Substitutions in a minibinder against a DUF4440 domain-containing protein

The target, a DUF4440 domain-containing protein from Actinomycetes: MSTTEQQNTATDGPPAVQAIARITEAWANNDASAFASVFTEDATMILPGVYVKGREAIAEFMSKGYAGPYRGTRVTGTPVDVRVIGDDLTIVVTEGGVLMPGETEPDVSRRIKATWVVVRRGKSDWQLAAYHNAPAEQSA

The starting binder: DRAAALLRRALRRHRRRVDRLAPYLDPQALRIMRSFVEQAADAVEHARDPRERRRLIRKYSELVRDQSAFLDEVEREARAARR

Here is the predicted structure of the unmutated complex.
Amino acid sequence: MSTTEQQNTATDGPPAVQAIARITEAWANNDASAFASVFTEDATMILPGVYVKGREAIAEFMSKGYAGPYRGTRVTGTPVDVRVIGDDLTIVVTEGGVLMPGETEPDVSRRIKATWVVVRRGKSDWQLAAYHNAPAEQSA
Amino acid sequence: DRAAALLRRALRRHRRRVDRLAPYLDPQALRIMRSFVEQAADAVEHARDPRERRRLIRKYSELVRDQSAFLDEVEREARAARR
């Protein structure tokens, strides 16, 4: 039995799916500018032990990551809950994690759950206003 | 093989440094860096083709240097914050 929901292509589908695809593609290219461009100007990004406010700060944080620990990695994120709040706001929960070179699925120790707050900033312009992840399993 | 042995020693030193600096690293970076050491050791150990093995040794040696430069900055910042 498959554990993966059917996926739309990176450029098609709901705004939340498109935001995930844009982040995944930017990370695969280890491209901090492209990664940050998915976020609103005043967005927040929260990871365990990390709080970053603003698109520019997010770009700087990711640039350091791609120059060091994140270099050569990819990420996955599969929607497990999608809540459309209104015409301009969708909240998505994903399961996924960082892929080391050559992996197709994240090891249990790197699995996360994440909440994505996706907002419409123009007719077809959907951006990530807030991102927050946490480990999917408790660290010992 | 001398090159593989040198890399294994470098990976052990790198892992010890990562663990020592863990309080100054975000948990995601820490997990990735620990995973890197484990993956590198396994990949080189299990590569049977000599050309692929040499390629992997070069690749992981470069990555260790990159992560070491990142850790240099982390350590510098940690020392500055304590002053």

All structures and binding effects here are predicted rather than measured, so they may be mistaken.

1. For the I32A mutant, predicted affinity declines sharply. In the starting binder, I32 on helix 2 rests against the target's Y70, V98 and M100. Alanine's methyl group probably cannot fill that hydrophobic patch, and the mutant has no reliably modelled binding position. The starting design stays as the parent sequence, meaning the best so far, against which each mutant is compared.

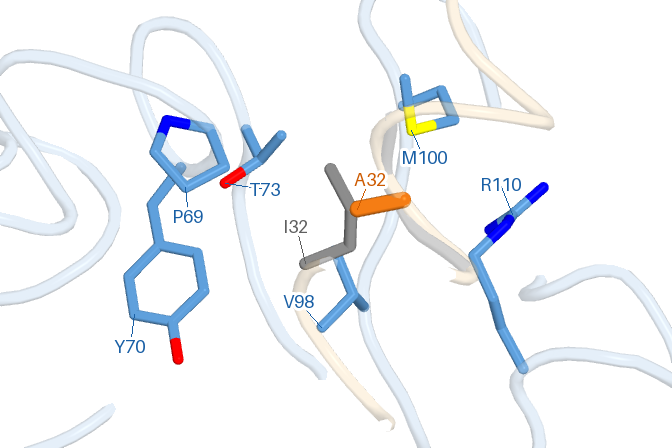
I32A overlaid on the parent's bound position, with the old side chain gray, the new one orange and target residues, including Y70, V98 and M100, blue. In every panel, a dashed line is a polar contact in that particular model; some don't hold up in repeat predictions, and the text doesn't count them.

2. With S35A+F70M in place, the binder is expected to bind worse. Its S35 on helix 2 touches target M100 and hydrogen-bonds to R110, while its F70 on helix 3 lies over the target loop at G68 and P69. The mutant gives up both a hydroxyl and a flat ring, and cannot be placed on the target with any certainty. Either loss could be responsible, and neither substitution is kept.

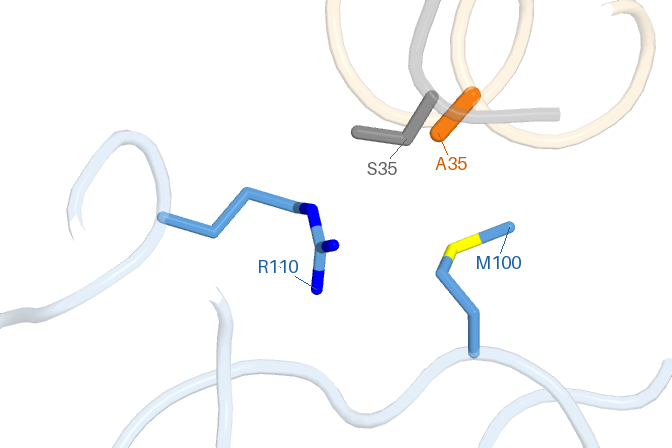
S35A with target M100 and R110.

3. With S35D, predicted binding rises. Aspartate keeps the contact with target M100 and turns the hydrogen bond to R110 into a salt bridge, while binder Q28 picks up a contact with target V98. A short acidic side chain is a natural partner for arginine, which likely explains the gain. S35D joins the parent sequence.

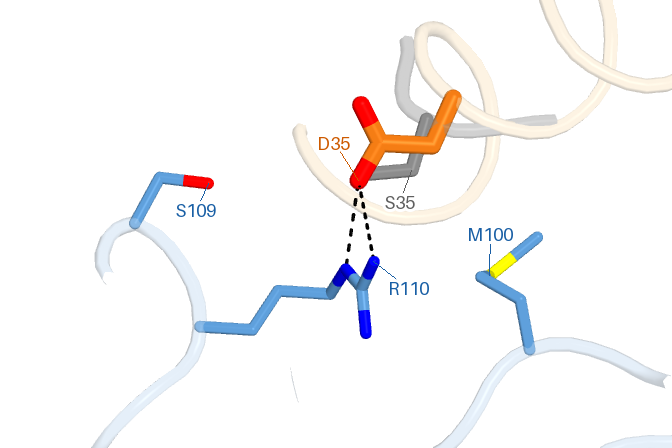
S35D with target M100, S109 and R110.

4. Next is R31Q, for which computed binding roughly holds. Binder R31 on helix 2 lies against target S109 and R110, whereas glutamine only grazes them, and binder Q28 loses its contact with V98. Removing a positive charge beside R110 may offset the looser packing. The parent sequence is unchanged.

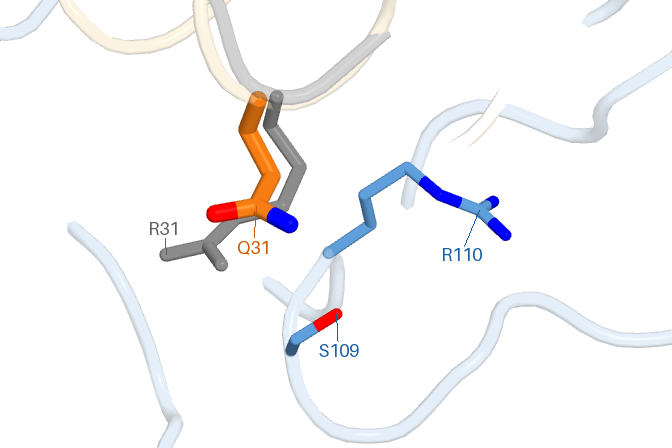
R31Q with target S109 and R110.

5. For the Q39H mutant, predicted affinity improves. Binder Q39, further along helix 2, hydrogen-bonds to the backbone of target P101. Histidine preserves that bond and also lays its ring against M100, P101 and E103, and binder Y60 now meets P101 too. This seems to outweigh the loss of the Q28 contact with target V98, the D35 contact with M100, and a salt bridge from binder E77 to target K64. Q39H is carried forward.

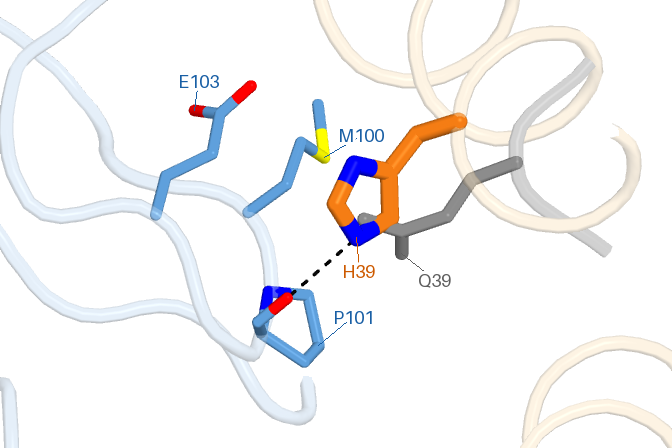
Q39H with target M100, P101 and E103.

6. With R31I+H39I+Y60H+D66Q, the binder is expected to bind much worse. I31 touches target R110 but not S109. I39 retains only M100, with no side-chain group to hydrogen-bond to the P101 backbone, and H60 on helix 3 gives up the tyrosine's contact with P101. Q66 replaces the salt bridge to target R71 with a hydrogen bond, while binder D35 and L63 stop packing against R110 and R71, respectively. Letting go of P101 is a plausible cause, but the effects cannot be separated, and all four are dropped.

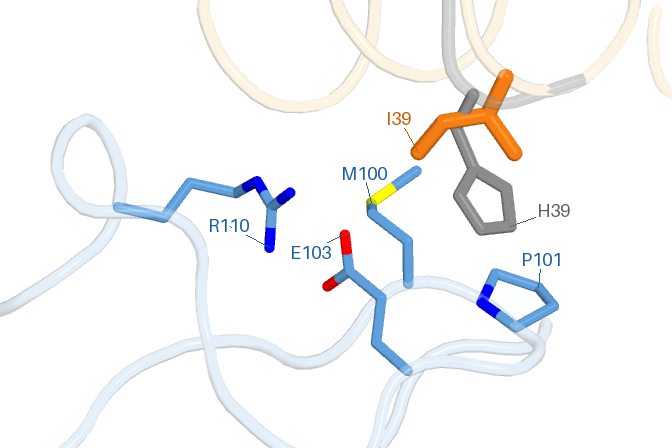
H39I with target M100, P101, E103 and R110.

7. With R31Q+D66S, predicted binding rises. Q31 now hydrogen-bonds to the backbone of target S109 and leans on R110. On helix 3, S66 hydrogen-bonds to target R71 in place of aspartate's salt bridge and packing, so that charge pair appears dispensable. R31Q alone made little difference in mutant 4, but that was before Q39H, so I would not credit D66S alone. Both enter the parent sequence.

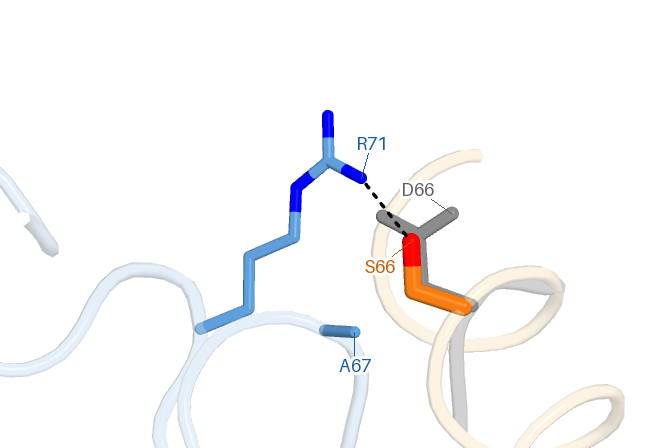
D66S with target A67 and R71.

8. Next comes F36V, and computed binding worsens greatly. Binder F36 on helix 2 only brushes target M100, whereas valine packs against it, as does the neighbouring D35. These added contacts do not explain the result. Perhaps the large ring supports the binder's own helical bundle, which a smaller, beta-branched residue would do poorly. F36 stays.

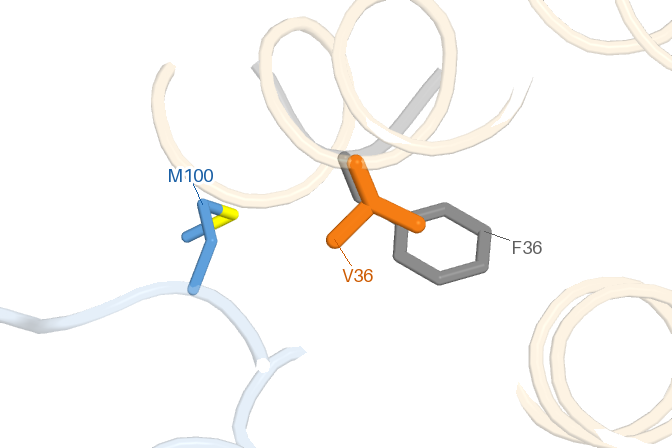
F36V with target M100.

9. For the R8F+D26P+M33L+S66A mutant, predicted affinity holds about steady. The binder, however, docks differently. Its loop residue 26 leaves target V50 and, as proline, sits against D81, V82, R83, I91 and V93. Residue 33 leaves P69 and just skims H132, and residue 66 trades R71 for I46 and Y51. Position 8 on helix 1 has no lasting target contact either way. A similar result from another arrangement says little about the original site, and the parent sequence is retained.

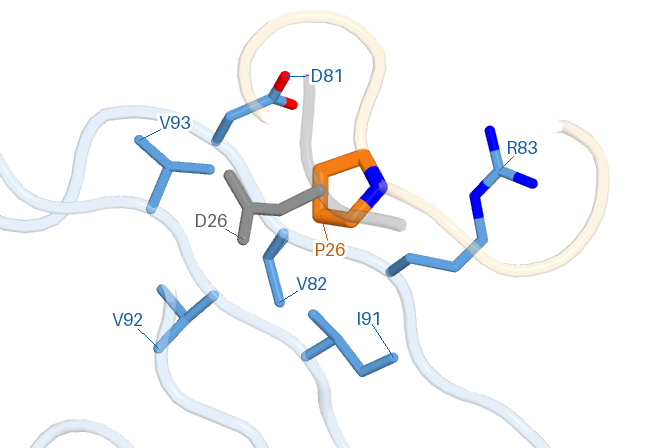
D26P with target D81, V82, R83, I91, V92 and V93, the earlier binder overlaid on the mutant's position.

10. With D35Y in place, the binder is expected to bind far worse. Tyrosine cannot make aspartate's salt bridge and hardly reaches target R110. One turn away, binder H39 also loses its packing on M100 and P101 and its bond to the P101 backbone. The bulky ring probably disturbs how this stretch of helix 2 sits, so D35 is kept.

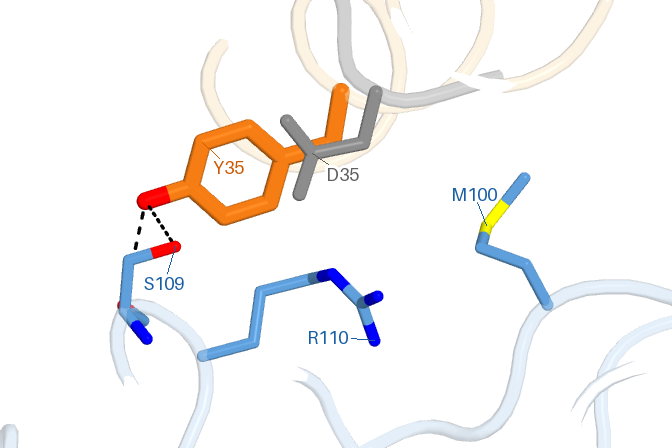
D35Y with target M100, S109 and R110.

11. With M33I+D35T+H39W+Q67N, predicted binding falls steeply. I33 still touches target P69, and T35 meets M100 and R110 but forms no salt bridge. W39 keeps only M100, losing E103 and its whole hold on P101. On helix 3, N67 scarcely reaches G68 and P69, where glutamine rested on P69. Binder I32 gains a P69 contact as A29 loses one. The changes at 35 and 39 are likely suspects, though neither is isolated, and nothing is carried forward.

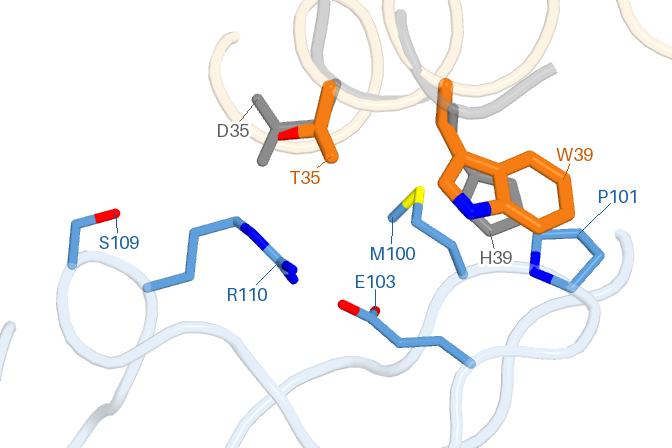
H39W and D35T with target M100, P101, E103, S109 and R110.

12. Next is Y60W, for which computed binding worsens considerably. Tryptophan touches target P101 as the binder's tyrosine does, but binder H39 no longer packs against that proline, and Q31 loses its bond to the target S109 backbone. The larger ring may shift helix 2 away from its partners. Y60 stays.

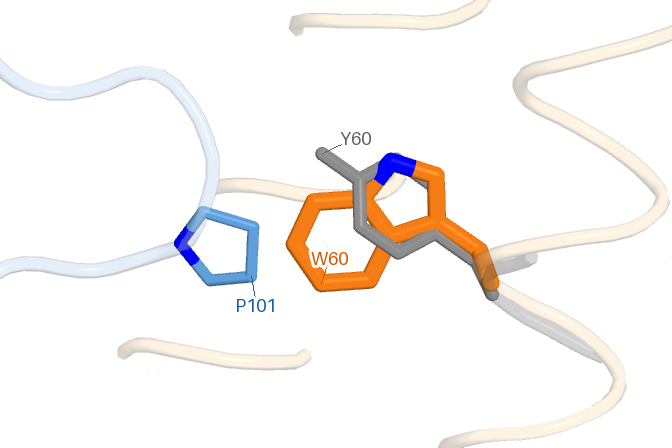
Y60W with target P101.

13. For the Q67W mutant, predicted affinity declines sharply. Tryptophan keeps the binder glutamine's contact with target P69, adds packing and a backbone hydrogen bond at G68, and binder S66 now packs against R71. The contacts look richer and do not account for the drop. The ring may simply be awkward to accommodate beside this loop, and Q67 is retained.

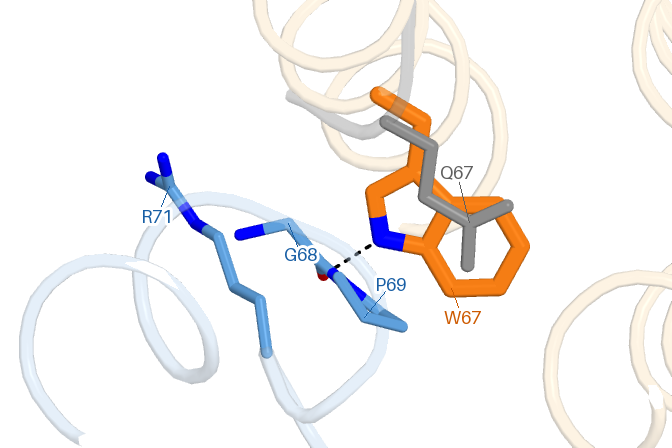
Q67W with target G68, P69 and R71.

14. With D26E+Q28P+S66K+Q67W, the binder is expected to bind much worse. E26 still touches target V50. P28, near the start of helix 2, gives up glutamine's hydrogen bond to Y70 and lies against L47 and P48 instead. K66 brings a positive charge close to target R71, and W67 meets G68 and P69 as before. The lost bond and the repulsion could both hurt, but Q67W causes a large predicted drop by itself, so the others cannot be judged. None is kept.

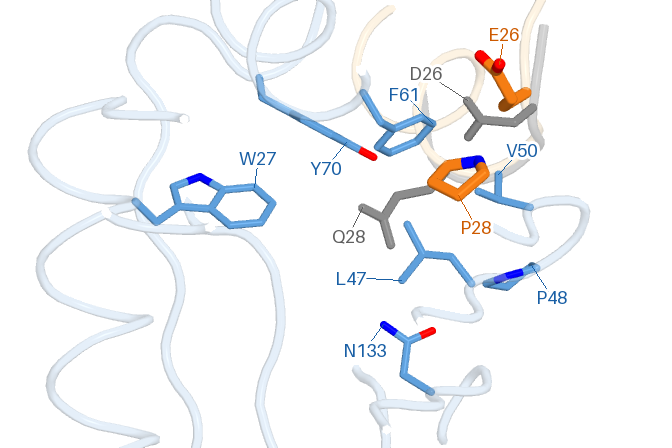
Q28P and D26E with nearby target residues, including L47, P48, V50 and Y70.

15. With A43K, predicted binding stays about level. Neither alanine nor lysine at this helix 2 position makes a persistent contact with the target, so the added charge presumably has nothing there to act on. The parent sequence is unchanged.

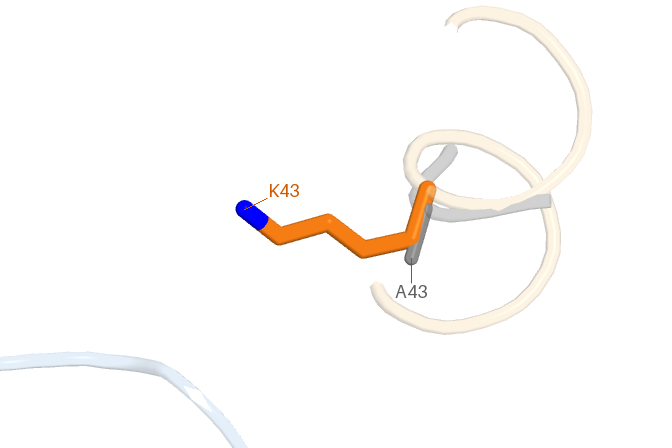
A43K, with no target residue near enough to be drawn.

16. Next comes K59I, and computed binding worsens. Binder K59 on helix 3 rests against target P101, while isoleucine makes no stable target contact. Lysine's long, flexible chain probably supplies reach that the branched residue lacks. K59 stays.

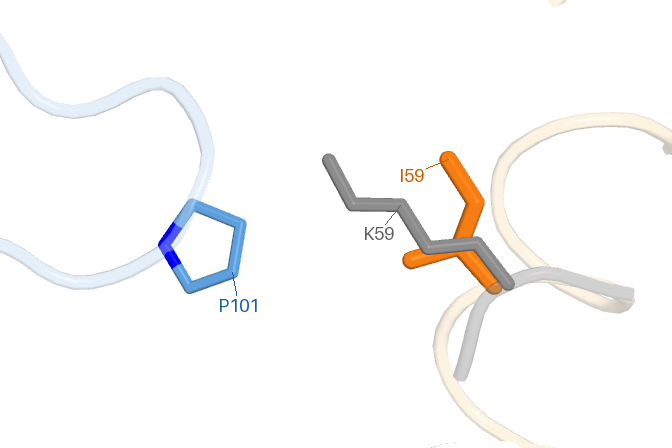
K59I with target P101.

17. For the L25I+I32V+E38P+I57V mutant, predicted affinity improves. V32 covers the same target residues as isoleucine, Y70, V98 and M100. Binder positions 25 in the loop, 38 on helix 2 and 57 on helix 3 have no sustained target contact before or after. Binder Q28 gains a hydrogen bond to target N133, Q31 exchanges its S109 backbone bond for packing, and D35 comes near the like-charged target D107. Helix 2 may be settling a little differently, but no single substitution can take the credit. All four are kept.

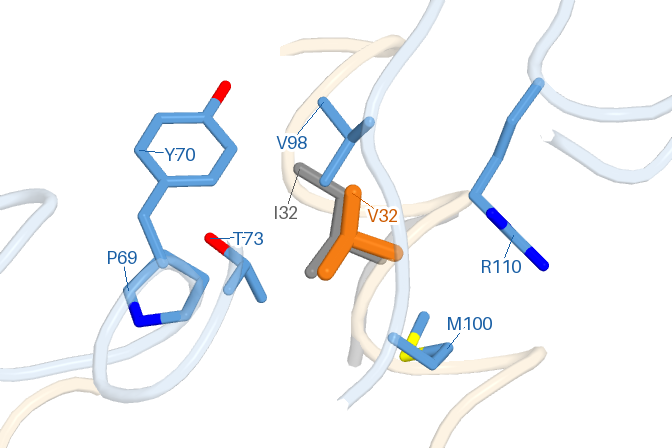
I32V with nearby target residues, including Y70, V98 and M100.

Mutant 17 is the best design overall, carrying L25I+R31Q+I32V+S35D+E38P+Q39H+I57V+D66S relative to the start. It is predicted to bind far better than the starting binder, with a confidently modelled interface.

The final sequence: DRAAALLRRALRRHRRRVDRLAPYIDPQALQVMRDFVPHAADAVEHARDPRERRRLVRKYSELVRSQSAFLDEVEREARAARR

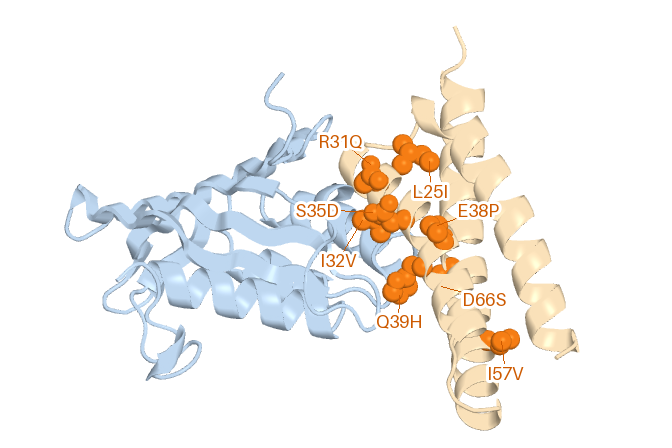
The whole final complex, with the target pale blue, the binder pale orange and side chains that differ from the start as orange spheres.

The predictions favor an interface carried mainly by binder helix 2. Position 32 needs a branched hydrophobic residue, isoleucine or valine, against target Y70, V98 and M100. Position 35 does best with aspartate facing R110, and position 39 with histidine, which both packs against the loop at M100, P101 and E103 and hydrogen-bonds to the P101 backbone. Binder Q28 adds hydrogen bonds to target Y70 and N133, and Q31 lies against S109.

Around that core, the predictions favor keeping binder F36, K59 and Y60, and covering target P69 with A29, M33, Q67 and F70. Serine is acceptable at position 66, and in the final design target R71 is met by binder L63 and a salt bridge from E62. They argue against alanine at 32, valine at 36, isoleucine at 59, tyrosine at 35, and tryptophan at 60 or 67, even where the new side chain appears to add contacts.